# Shaping a nanobody interface against arginine decarboxylase AaxB

The target was the pyruvoyl-dependent arginine decarboxylase AaxB from Chloroflexota, possibly a single domain of it: MFQPKYACLVTGASEGETELNAFDNALLEAGIGDINLIKASSIMPPEVEVVQELGTLGKGAFLPVVYTAVSSKQRGDILVAAIGYGRSDDGFGVIMEASDVNRQEEEVRKEVEEKIKFAFARRGIALEEIRVLSKTHKVQECGCVIAACVFY

The starting binder was a nanobody (VHH): QVQLVESGGGSVQAGGSLRLSCAASGSTSSLFLMGWFRQAPGKEREGVAALDILFGNTYYANSVKGRFTVSLDNAKNTVYLQMNSLKPEDTALYYCAAADWFIKKNALGIKYDYWGQGTQVTVSA

A model of the two together, with the target as the first chain:
């Protein structure tokens, strides 16, 4: 049973020789390229401390991550990824994400904010804390952008 | 990425009123909180009032409750501080600040990311 102590929002974007290489390079830019990502759905545990800077991760660790990524081989495409969390007064909350190609960064960020609001409304809990982080990338040959919340 | 410009400071007699303005420009869509801080000579900077952009909630230091009102004009990306019943103790350099995050119960105590240059308010006895 994994009980994370910390959560951190990260983003990264890069080019690569293939889409998978662009993804790997984007993970490296985000600081999570040397771990194995176990995809988590959308829940912020109440006891987790959200930190603003990513701590040291053990190479090869298997860590839960809520993330979204988008890639393209079309030169000139603008990639956008966003991730955010909202918490109630006891620290419980949700993590939401959105990504797209050739959409305005503000629109994608707003989509994340709205997803958080809908999740709080559905659960009947008050939104007490919020943060959204986003990243854009203009594709040169083969690009990828990621936005993630990593637990460790 | 976000620039904040304060205006409206000046000199006034005790009991008078002033209205401060803070115009925000740049990446303002990322902001969740805007606030007002002040620093008197020889004292540490202190939070005065803040407004949660997402829901419109307002937060005040105890020393200004009932006398100061913070408000937002979304069309102009401008936050105001209406200061009534001013006292000599309110004399300070007033700063506008903004953040791309917030915690409701500590809105005046979080780390704000962007700061203006300040506008002087002087209240004479």
């Amino acid at each position: 049973m994994f009980q994370p102590k910390y959560a951190c929002l990260v983003t990264g974007a890069s080019e690569g020789e293939t889409e998978l290489n662009a993804f790997d390079n984007a993970l490296l830019e985000a600081g999570i390229g040397d771990i194995n990502l176990i995809k988590a759905s959308s829940i912020m545990p109440p006891e987790v401390e959200v930190v603003q800077e990513l701590g040291t991760l053990g190479k090869g660790a298997f860590l839960p991550v809520v993330y979204t990524a988008v890639s393209s081989k079309q030169r000139g495409d603008i990639l956008v990824a966003a991730i955010g969390y909202g918490r109630s007064d006891d620290g419980f909350g949700v993590i939401m994400e959105a990504s797209d190609v050739n959409r305005q960064e503000e629109e994608v960020r707003k989509e994340v904010e709205e997803k958080i609001k809908f999740a709080f409304a559905r659960r009947g809990i008050a939104l007490e804390e919020i943060r959204v982080l986003s990243k854009t990338h203009k594709v040169q040959e083969c690009g990828c952008v990621i936005a993630a919340c990593v637990f460790y | 990425q976000v620039q904040l410009v304060e205006s409206g400071g000046g000199s006034v007699q005790a009991g008078g009123s002033l209205r401060l303005s803070c115009a925000a420009s740049g990446s303002t869509s990322s902001l969740f909180l805007m606030g007002w801080f002040r620093q008197a000579p020889g004292k540490e900077r202190e939070g005065v009032a803040a407004l949660d952009i997402l829901f419109g909630n307002t937060y005040y230091a105890n020393s200004v409750k009932g006398r100061f009102t913070v408000s937002l004009d979304n069309a102009k990306n401008t936050v105001y501080l209406q200061m009534n019943s001013l006292k000599p103790e309110d004399t300070a350099l007033y700063y506008c600040a903004a953040a791309d995050w917030f915690i409701k119960k500590n809105a005046l105590g979080i780390k704000y990311d962007y700061w203006g240059q300040g506008t002087q308010v002087t209240v004479s006895a």

The site combined a helix, bearing target residues E105, E106, R109, E113 and K117, with a strand running from E128 to V132, just after the loop residue L127. The nanobody's first two binding loops, CDR1 and CDR2, reached across both elements, while CDR3 lay along the strand. Numbering is sequential along each chain and follows no antibody convention.

All structures were computed, so every effect on binding should be read as a prediction, not a measurement. Each step applied its swaps to the working design, the best sequence found up to that point.

## The CDR3 backbone pairing and the neighbouring CDR1

The first step, K104I in CDR3, was predicted to be deleterious. Binder K104 had rested against target E128, and their backbones had shared a hydrogen bond. The variant could not be placed reliably on the target, so its contacts were unknown. Isoleucine retains the same backbone groups, which suggests that a long, positive side chain suited this acidic spot better than a branched hydrocarbon.

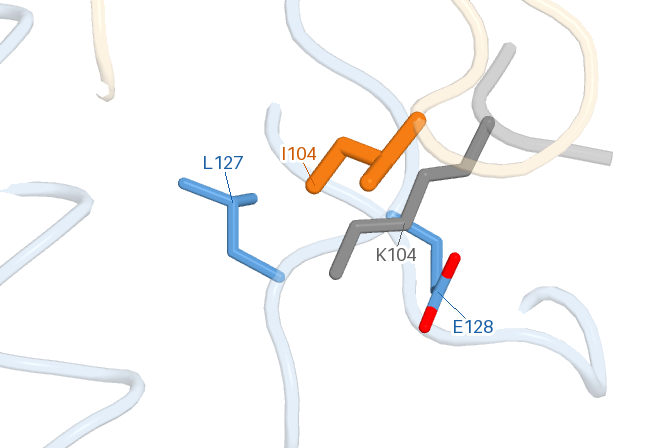
K104I is shown with the old side chain in gray, the new one in orange, and target L127 and E128 in blue. Here and below, any dashes link polar atoms that lie close in one sampled model; the text counts only contacts that most of the models share.

With S30D/F32W in CDR1, the modelled interface deteriorated sharply. Binder S30 had only grazed target R109, whereas F32 had nestled between helix and strand against E113, I130 and V132. No dependable binding geometry emerged for the variant. Tryptophan may have been too large for that space, but the aspartate could also have contributed.

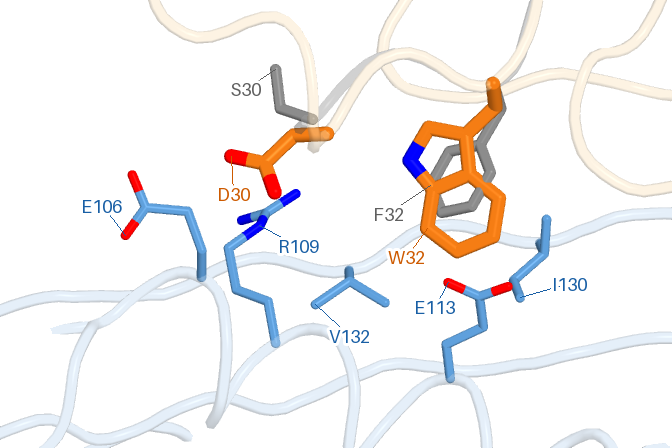
S30D/F32W is shown with target E106, R109, E113, I130 and V132.

The CDR3 pair W101I/I103G was predicted to destabilize the complex severely. Binder W101 had lain against target R131, and I103 against E129. Both swaps removed side-chain surface, and glycine also loosens a backbone. Either effect might have disturbed the pairing with the strand, although the variant's position was too uncertain to tell.

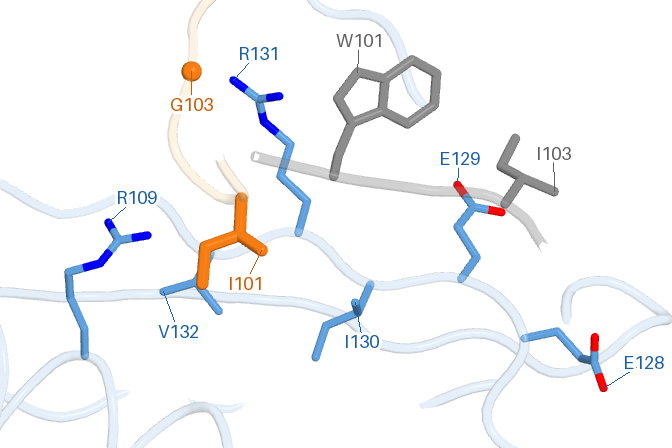
W101I/I103G is laid onto the earlier design's pose, beside target R109 and E128 through V132.

Next came S30G/I103G, which was predicted to be strongly deleterious. It removed the binder side chains beside target R109 and E129, and again left no trustworthy model of the complex. The recurrence of I103G suggested that position 103 needed a side chain, but that swap was never tested alone. The starting sequence remained the working design.

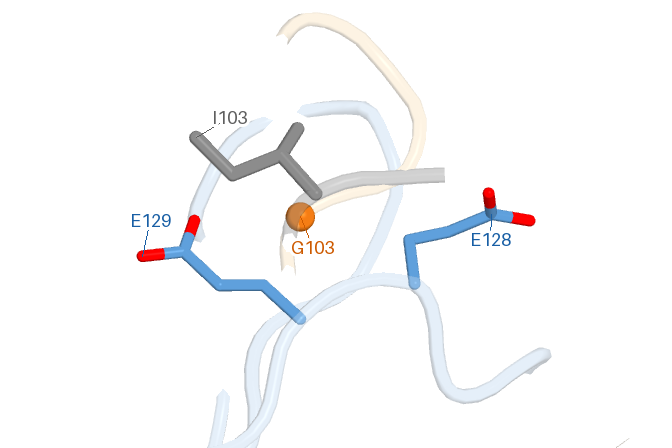
The I103G swap is shown beside target E128 and E129.

## CDR1 along the helix

S29Y/F32Y was predicted to stabilize the complex. Binder S29 had touched only target E106, but Y29 extended along E105, E106 and R109 and formed a hydrogen bond with E105. Binder Y32 kept the phenylalanine's contacts with E113, I130 and V132 while adding a hydrogen bond to E113.

Tyrosine plausibly suits a charged helix because its ring can cover the hydrocarbon stems of long side chains while its hydroxyl meets a carboxylate. This step did not separate the two contributions, and both swaps entered the working design.

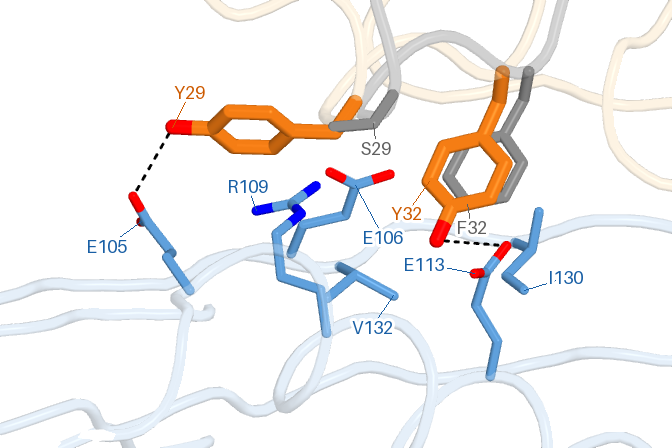
S29Y/F32Y is shown with target E105, E106, R109, E113, I130 and V132.

## The strand and nearby R109

The modelled interface improved with the single swap F102W. Binder F102 had contacted target I130 and shared a backbone hydrogen bond with it. W102 preserved both interactions and also reached L127, E128 and E129. The larger ring system probably helped by covering more of the strand without upsetting the backbone pairing. W102 was carried forward.

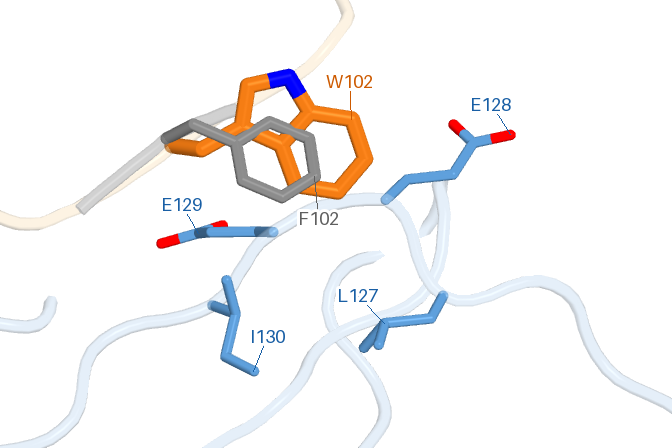
F102W is shown beside target L127, E128, E129 and I130.

S30T/I103Q was predicted to be beneficial. Binder T30 settled against target R109, which serine had scarcely reached. Q103 maintained the contact with target E129 and added a hydrogen bond, something an isoleucine side chain cannot offer. Binder W101 also gained contact with E129. Any of these changes could have contributed, and both swaps joined the working design.

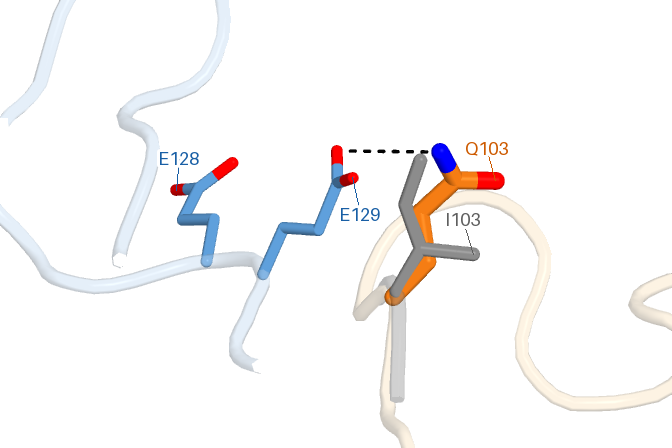
The I103Q swap is shown beside target E128 and E129.

The following step, W101T/K104R, was predicted to destabilize the complex greatly. Binder T101 still touched target R131 and made a hydrogen bond to the I130 backbone, but it lost the tryptophan's contact with E129. R104 kept the lysine's interactions with target E128, adding a salt bridge to it and a hydrogen bond to the L127 backbone. Elsewhere, target E113 gained packing from binder Y32 and lost it from L54. The new polar bonds may have been poor compensation for the broad tryptophan ring, though a cost from arginine could not be excluded.

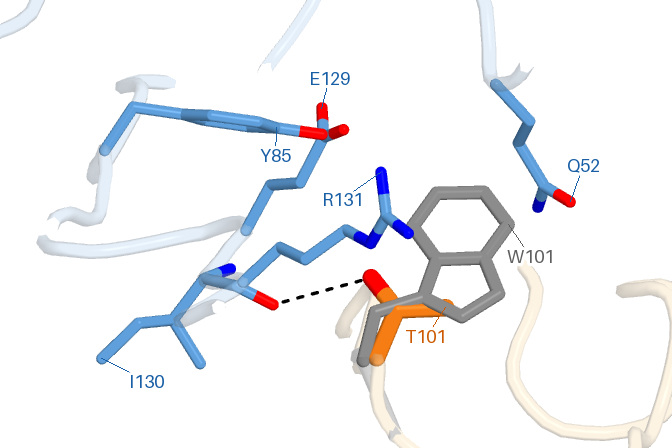
The W101T swap is shown with target Q52, Y85, E129, I130 and R131.

Under T30S/W101T, the modelled interface deteriorated markedly. Binder residue 30 returned to a marginal contact with target R109, and T101 again exchanged contact with E129 for a hydrogen bond to the I130 backbone. A similar result with a different partner swap pointed toward the loss of tryptophan as a shared cause, without isolating it. The working design kept T30 and W101.

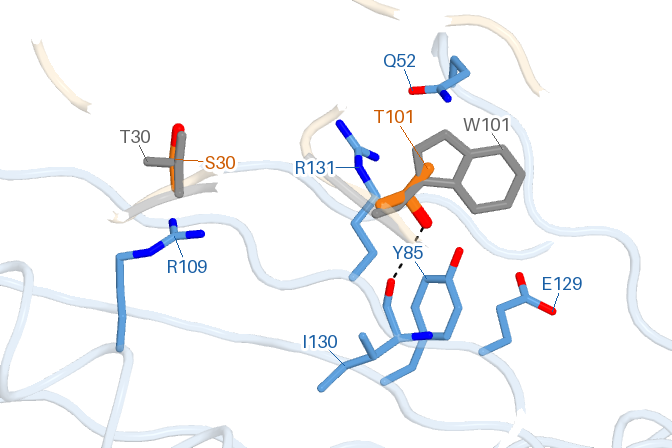
T30S/W101T is shown with target Q52, Y85, R109 and E129 through R131.

## CDR1 and CDR2 across the helix and strand

Y32W/F55I was predicted to be highly deleterious. Binder Y32 had hydrogen-bonded to target E113 and leaned on I130 and V132, while F55 in CDR2 had covered L127. The variant had no reliable placement from which to read new contacts. Both steps containing W32 fared badly, consistent with limited room there, but removing the ring beside L127 might also have mattered.

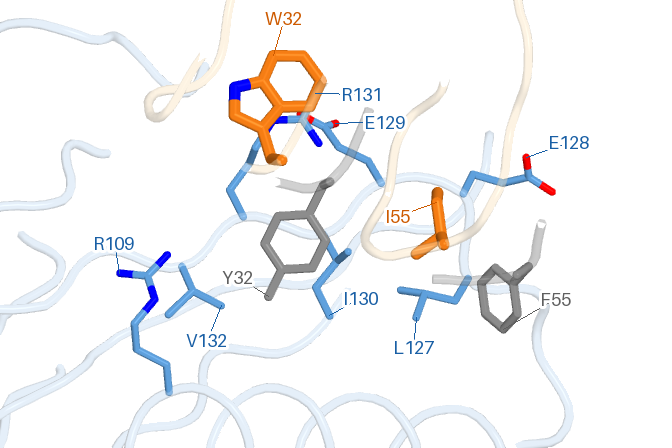
Y32W/F55I is shown with target R109 and L127 through V132.

On its own, T30D was predicted to destabilize the complex. Binder D30 formed a salt bridge with target R109 in place of the threonine's packing, so the contacts alone did not explain the result. One possibility is that the ion pair failed to repay the cost of drawing a carboxylate out of water near an already glutamate-rich helix. T30 stayed.

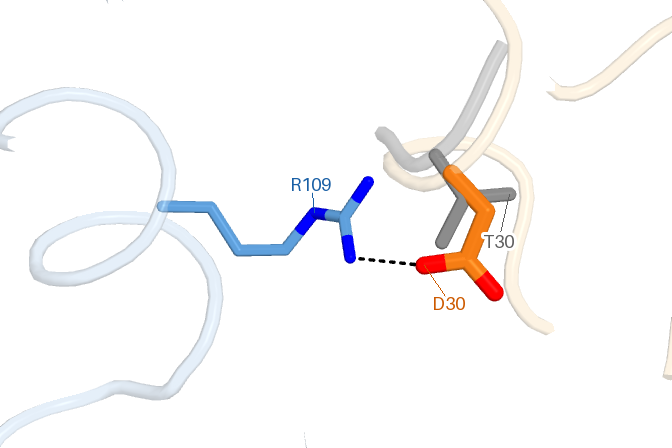
T30D is shown beside target R109.

The modelled interface deteriorated steeply with Y29D/L54Y. Binder Y29 had spanned target E105, E106 and R109, and L54 had fitted against E113, K117 and I130. Where the variant would sit was uncertain. Aspartate might have been repelled by the glutamates, and tyrosine might have fitted poorly in the leucine's space. Neither swap was kept.

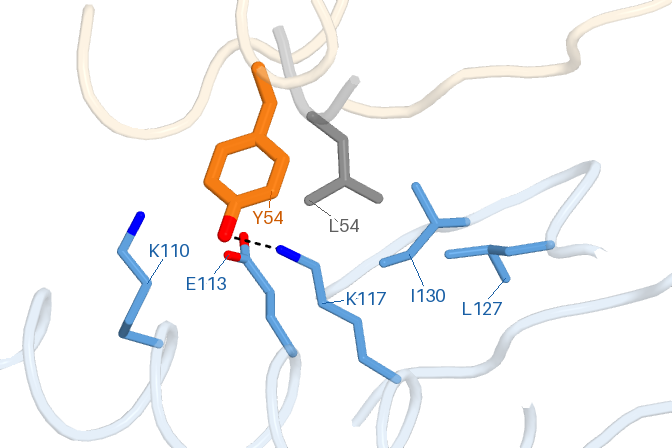
The L54Y swap is shown with target K110, E113, K117, L127 and I130.

Y29S, which restored the starting residue, was predicted to be strongly deleterious. Binder S29 touched only target E106, giving up the hydrogen bond to E105 and the packing against E105 and R109. Because it was the only swap, this step showed that Y29 itself mattered greatly to the working design's predicted binding.

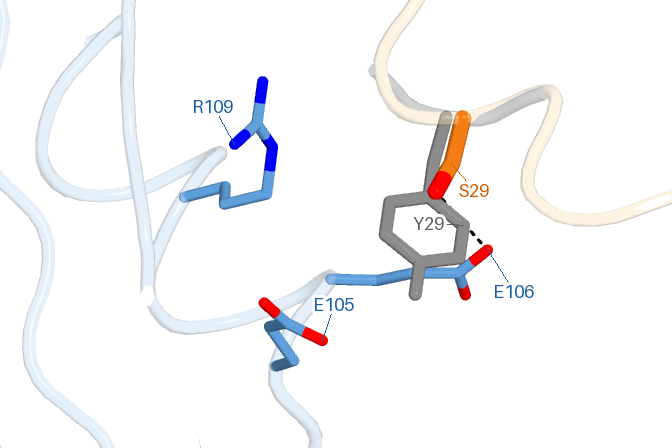
Y29S is shown beside target E105, E106 and R109.

L54Y/D100G was predicted to destabilize the complex substantially. Binder Y54 kept contact with target I130 and reached L127, but left the helix residues E113 and K117. Binder D100 had formed a salt bridge with R131 in the starting design, yet by now it only skimmed R131 and V132, as did G100.

Elsewhere, binder W101 lost contact with E129, while Y32 gained packing against E113 and K104 a salt bridge to E128. The shift at position 54 or a more flexible CDR3 could have accounted for the outcome, and the pair was set aside.

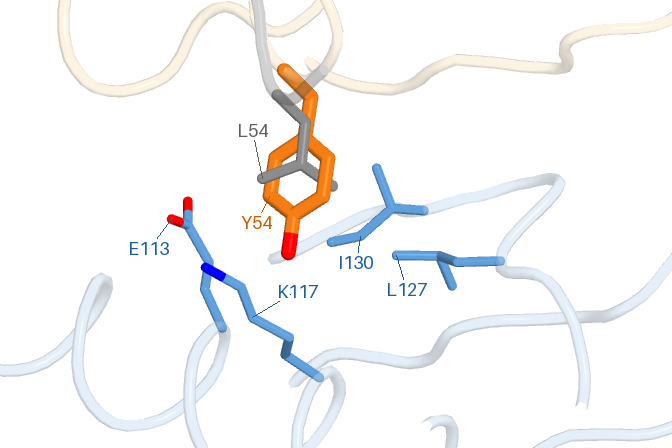
The L54Y swap is shown with target E113, K117, L127 and I130.

The single swap L54F was predicted to be deleterious. Binder F54 retained the leucine's contacts with target E113, K117 and I130 and added L127, while Y32 gained packing against E113. These gains gave no explanation for the decline. Leucine's shape may simply have fitted between helix and strand better than a flat ring, and it remained in the working design.

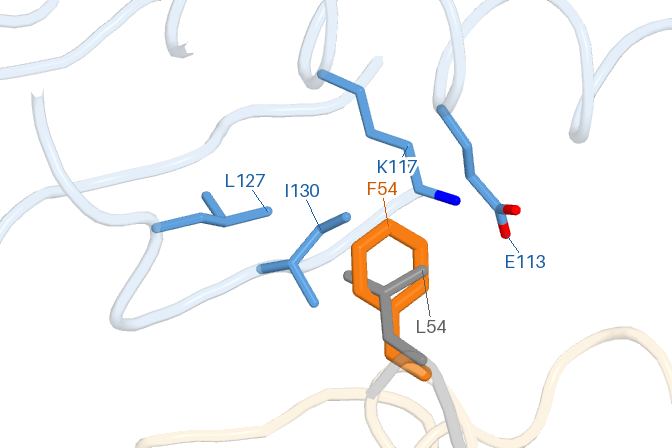
L54F is shown with target E113, K117, L127 and I130.

## The glutamates of the helix and strand

With Y29Q, the modelled interface deteriorated. Binder Q29 made only glancing contact with target E105, E106 and R109, and the hydrogen bond to E105 disappeared. Glutamine can donate hydrogen bonds, but it apparently could not replace the reach and flat surface of tyrosine.

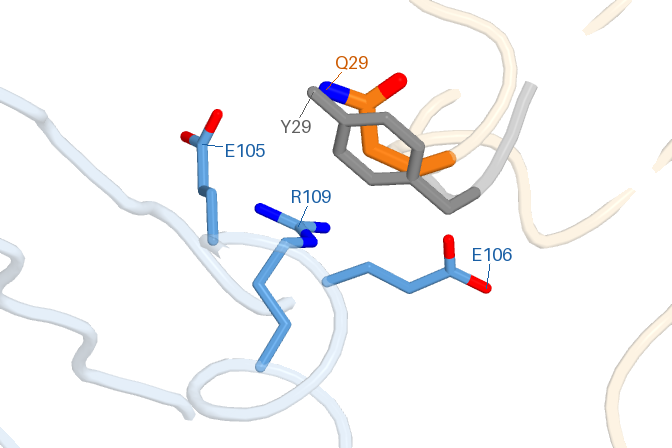
Y29Q is shown beside target E105, E106 and R109.

W101T/Q103Y was predicted to be severely deleterious. Binder T101 contacted only target R131, and Y103 lay against E129 without the glutamine's hydrogen bond. Binder F55 moved from target L127 to K117, Y32 gained packing against E113, and K104 formed a salt bridge with E128. Both swaps removed interactions with E129, a plausible cause, but their shares could not be separated. Neither was carried forward.

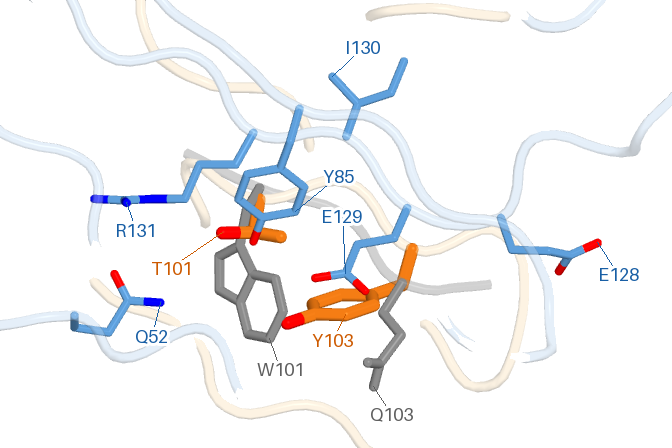
W101T/Q103Y is shown with target Q52, Y85 and E128 through R131.

Y29R was predicted to destabilize the complex greatly. Binder R29 met target E106 and formed a salt bridge with it, but lost the tyrosine's interactions with E105 and R109. Repulsion from R109 may have added to the cost. As at position 30, complementing one charge on this mixed surface appeared to be insufficient.

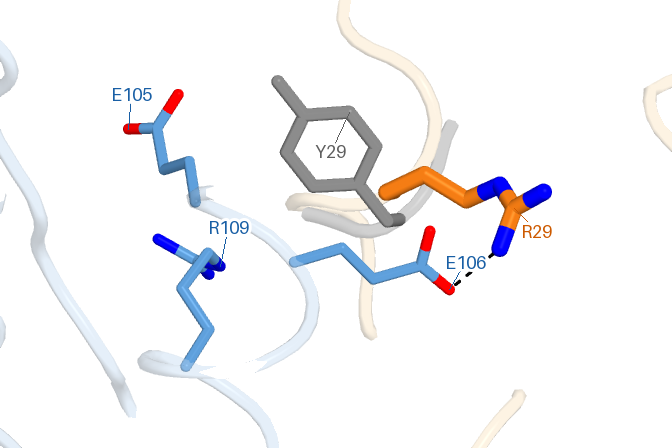
Y29R is shown beside target E105, E106 and R109.

## The whole interface

The best design overall carried S29Y/S30T/F32Y/F102W/I103Q: QVQLVESGGGSVQAGGSLRLSCAASGSTYTLYLMGWFRQAPGKEREGVAALDILFGNTYYANSVKGRFTVSLDNAKNTVYLQMNSLKPEDTALYYCAAADWWQKKNALGIKYDYWGQGTQVTVSA

It was predicted to be far better than the starting nanobody, and its interface was modelled with confidence.

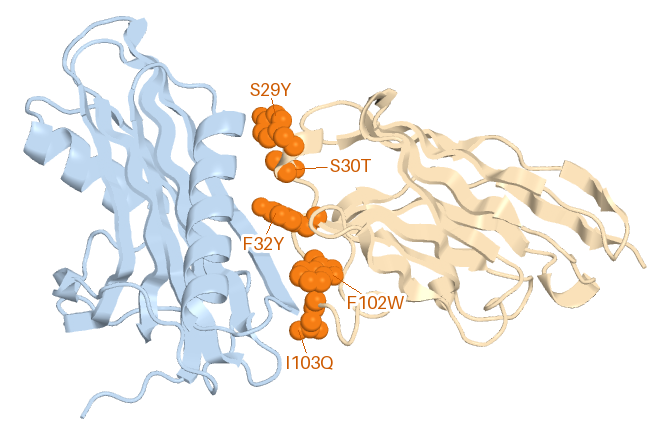
The final complex is shown with the target in pale blue, the binder in pale orange, and the side chains that differ from the start as orange spheres.

Along the helix, the predictions favored a binder that combined packing with uncharged hydrogen-bond donors. The clearest case was binder Y29, which covered target E105, E106 and R109 and outperformed serine, glutamine and arginine in single swaps. The small, neutral T30 was preferred to aspartate beside R109. Y32 linked target E113 to I130 and V132, although its benefit was never isolated. In CDR2, the aliphatic L54 was favored over phenylalanine between helix and strand, with F55 nearby covering target L127.

Along the strand, the favored design paired the backbones of binder residues 102 and 104 with target I130 and E128. Single swaps supported a large aromatic, tryptophan, at 102 and lysine over isoleucine at 104. Paired swaps suggested keeping the broad W101 against target E129 and R131, and a donor such as Q103 beside E129. Binder K105 also touched target D89 but was never varied.

The predictions disfavored charged replacements at binder positions 29 and 30 and aromatic rings at 54. With less certainty, since the swaps came in pairs, they also disfavored tryptophan at 32, smaller residues at 101 and glycine at 100 or 103. A new salt bridge or a wider set of contacts did not by itself mean a better predicted complex.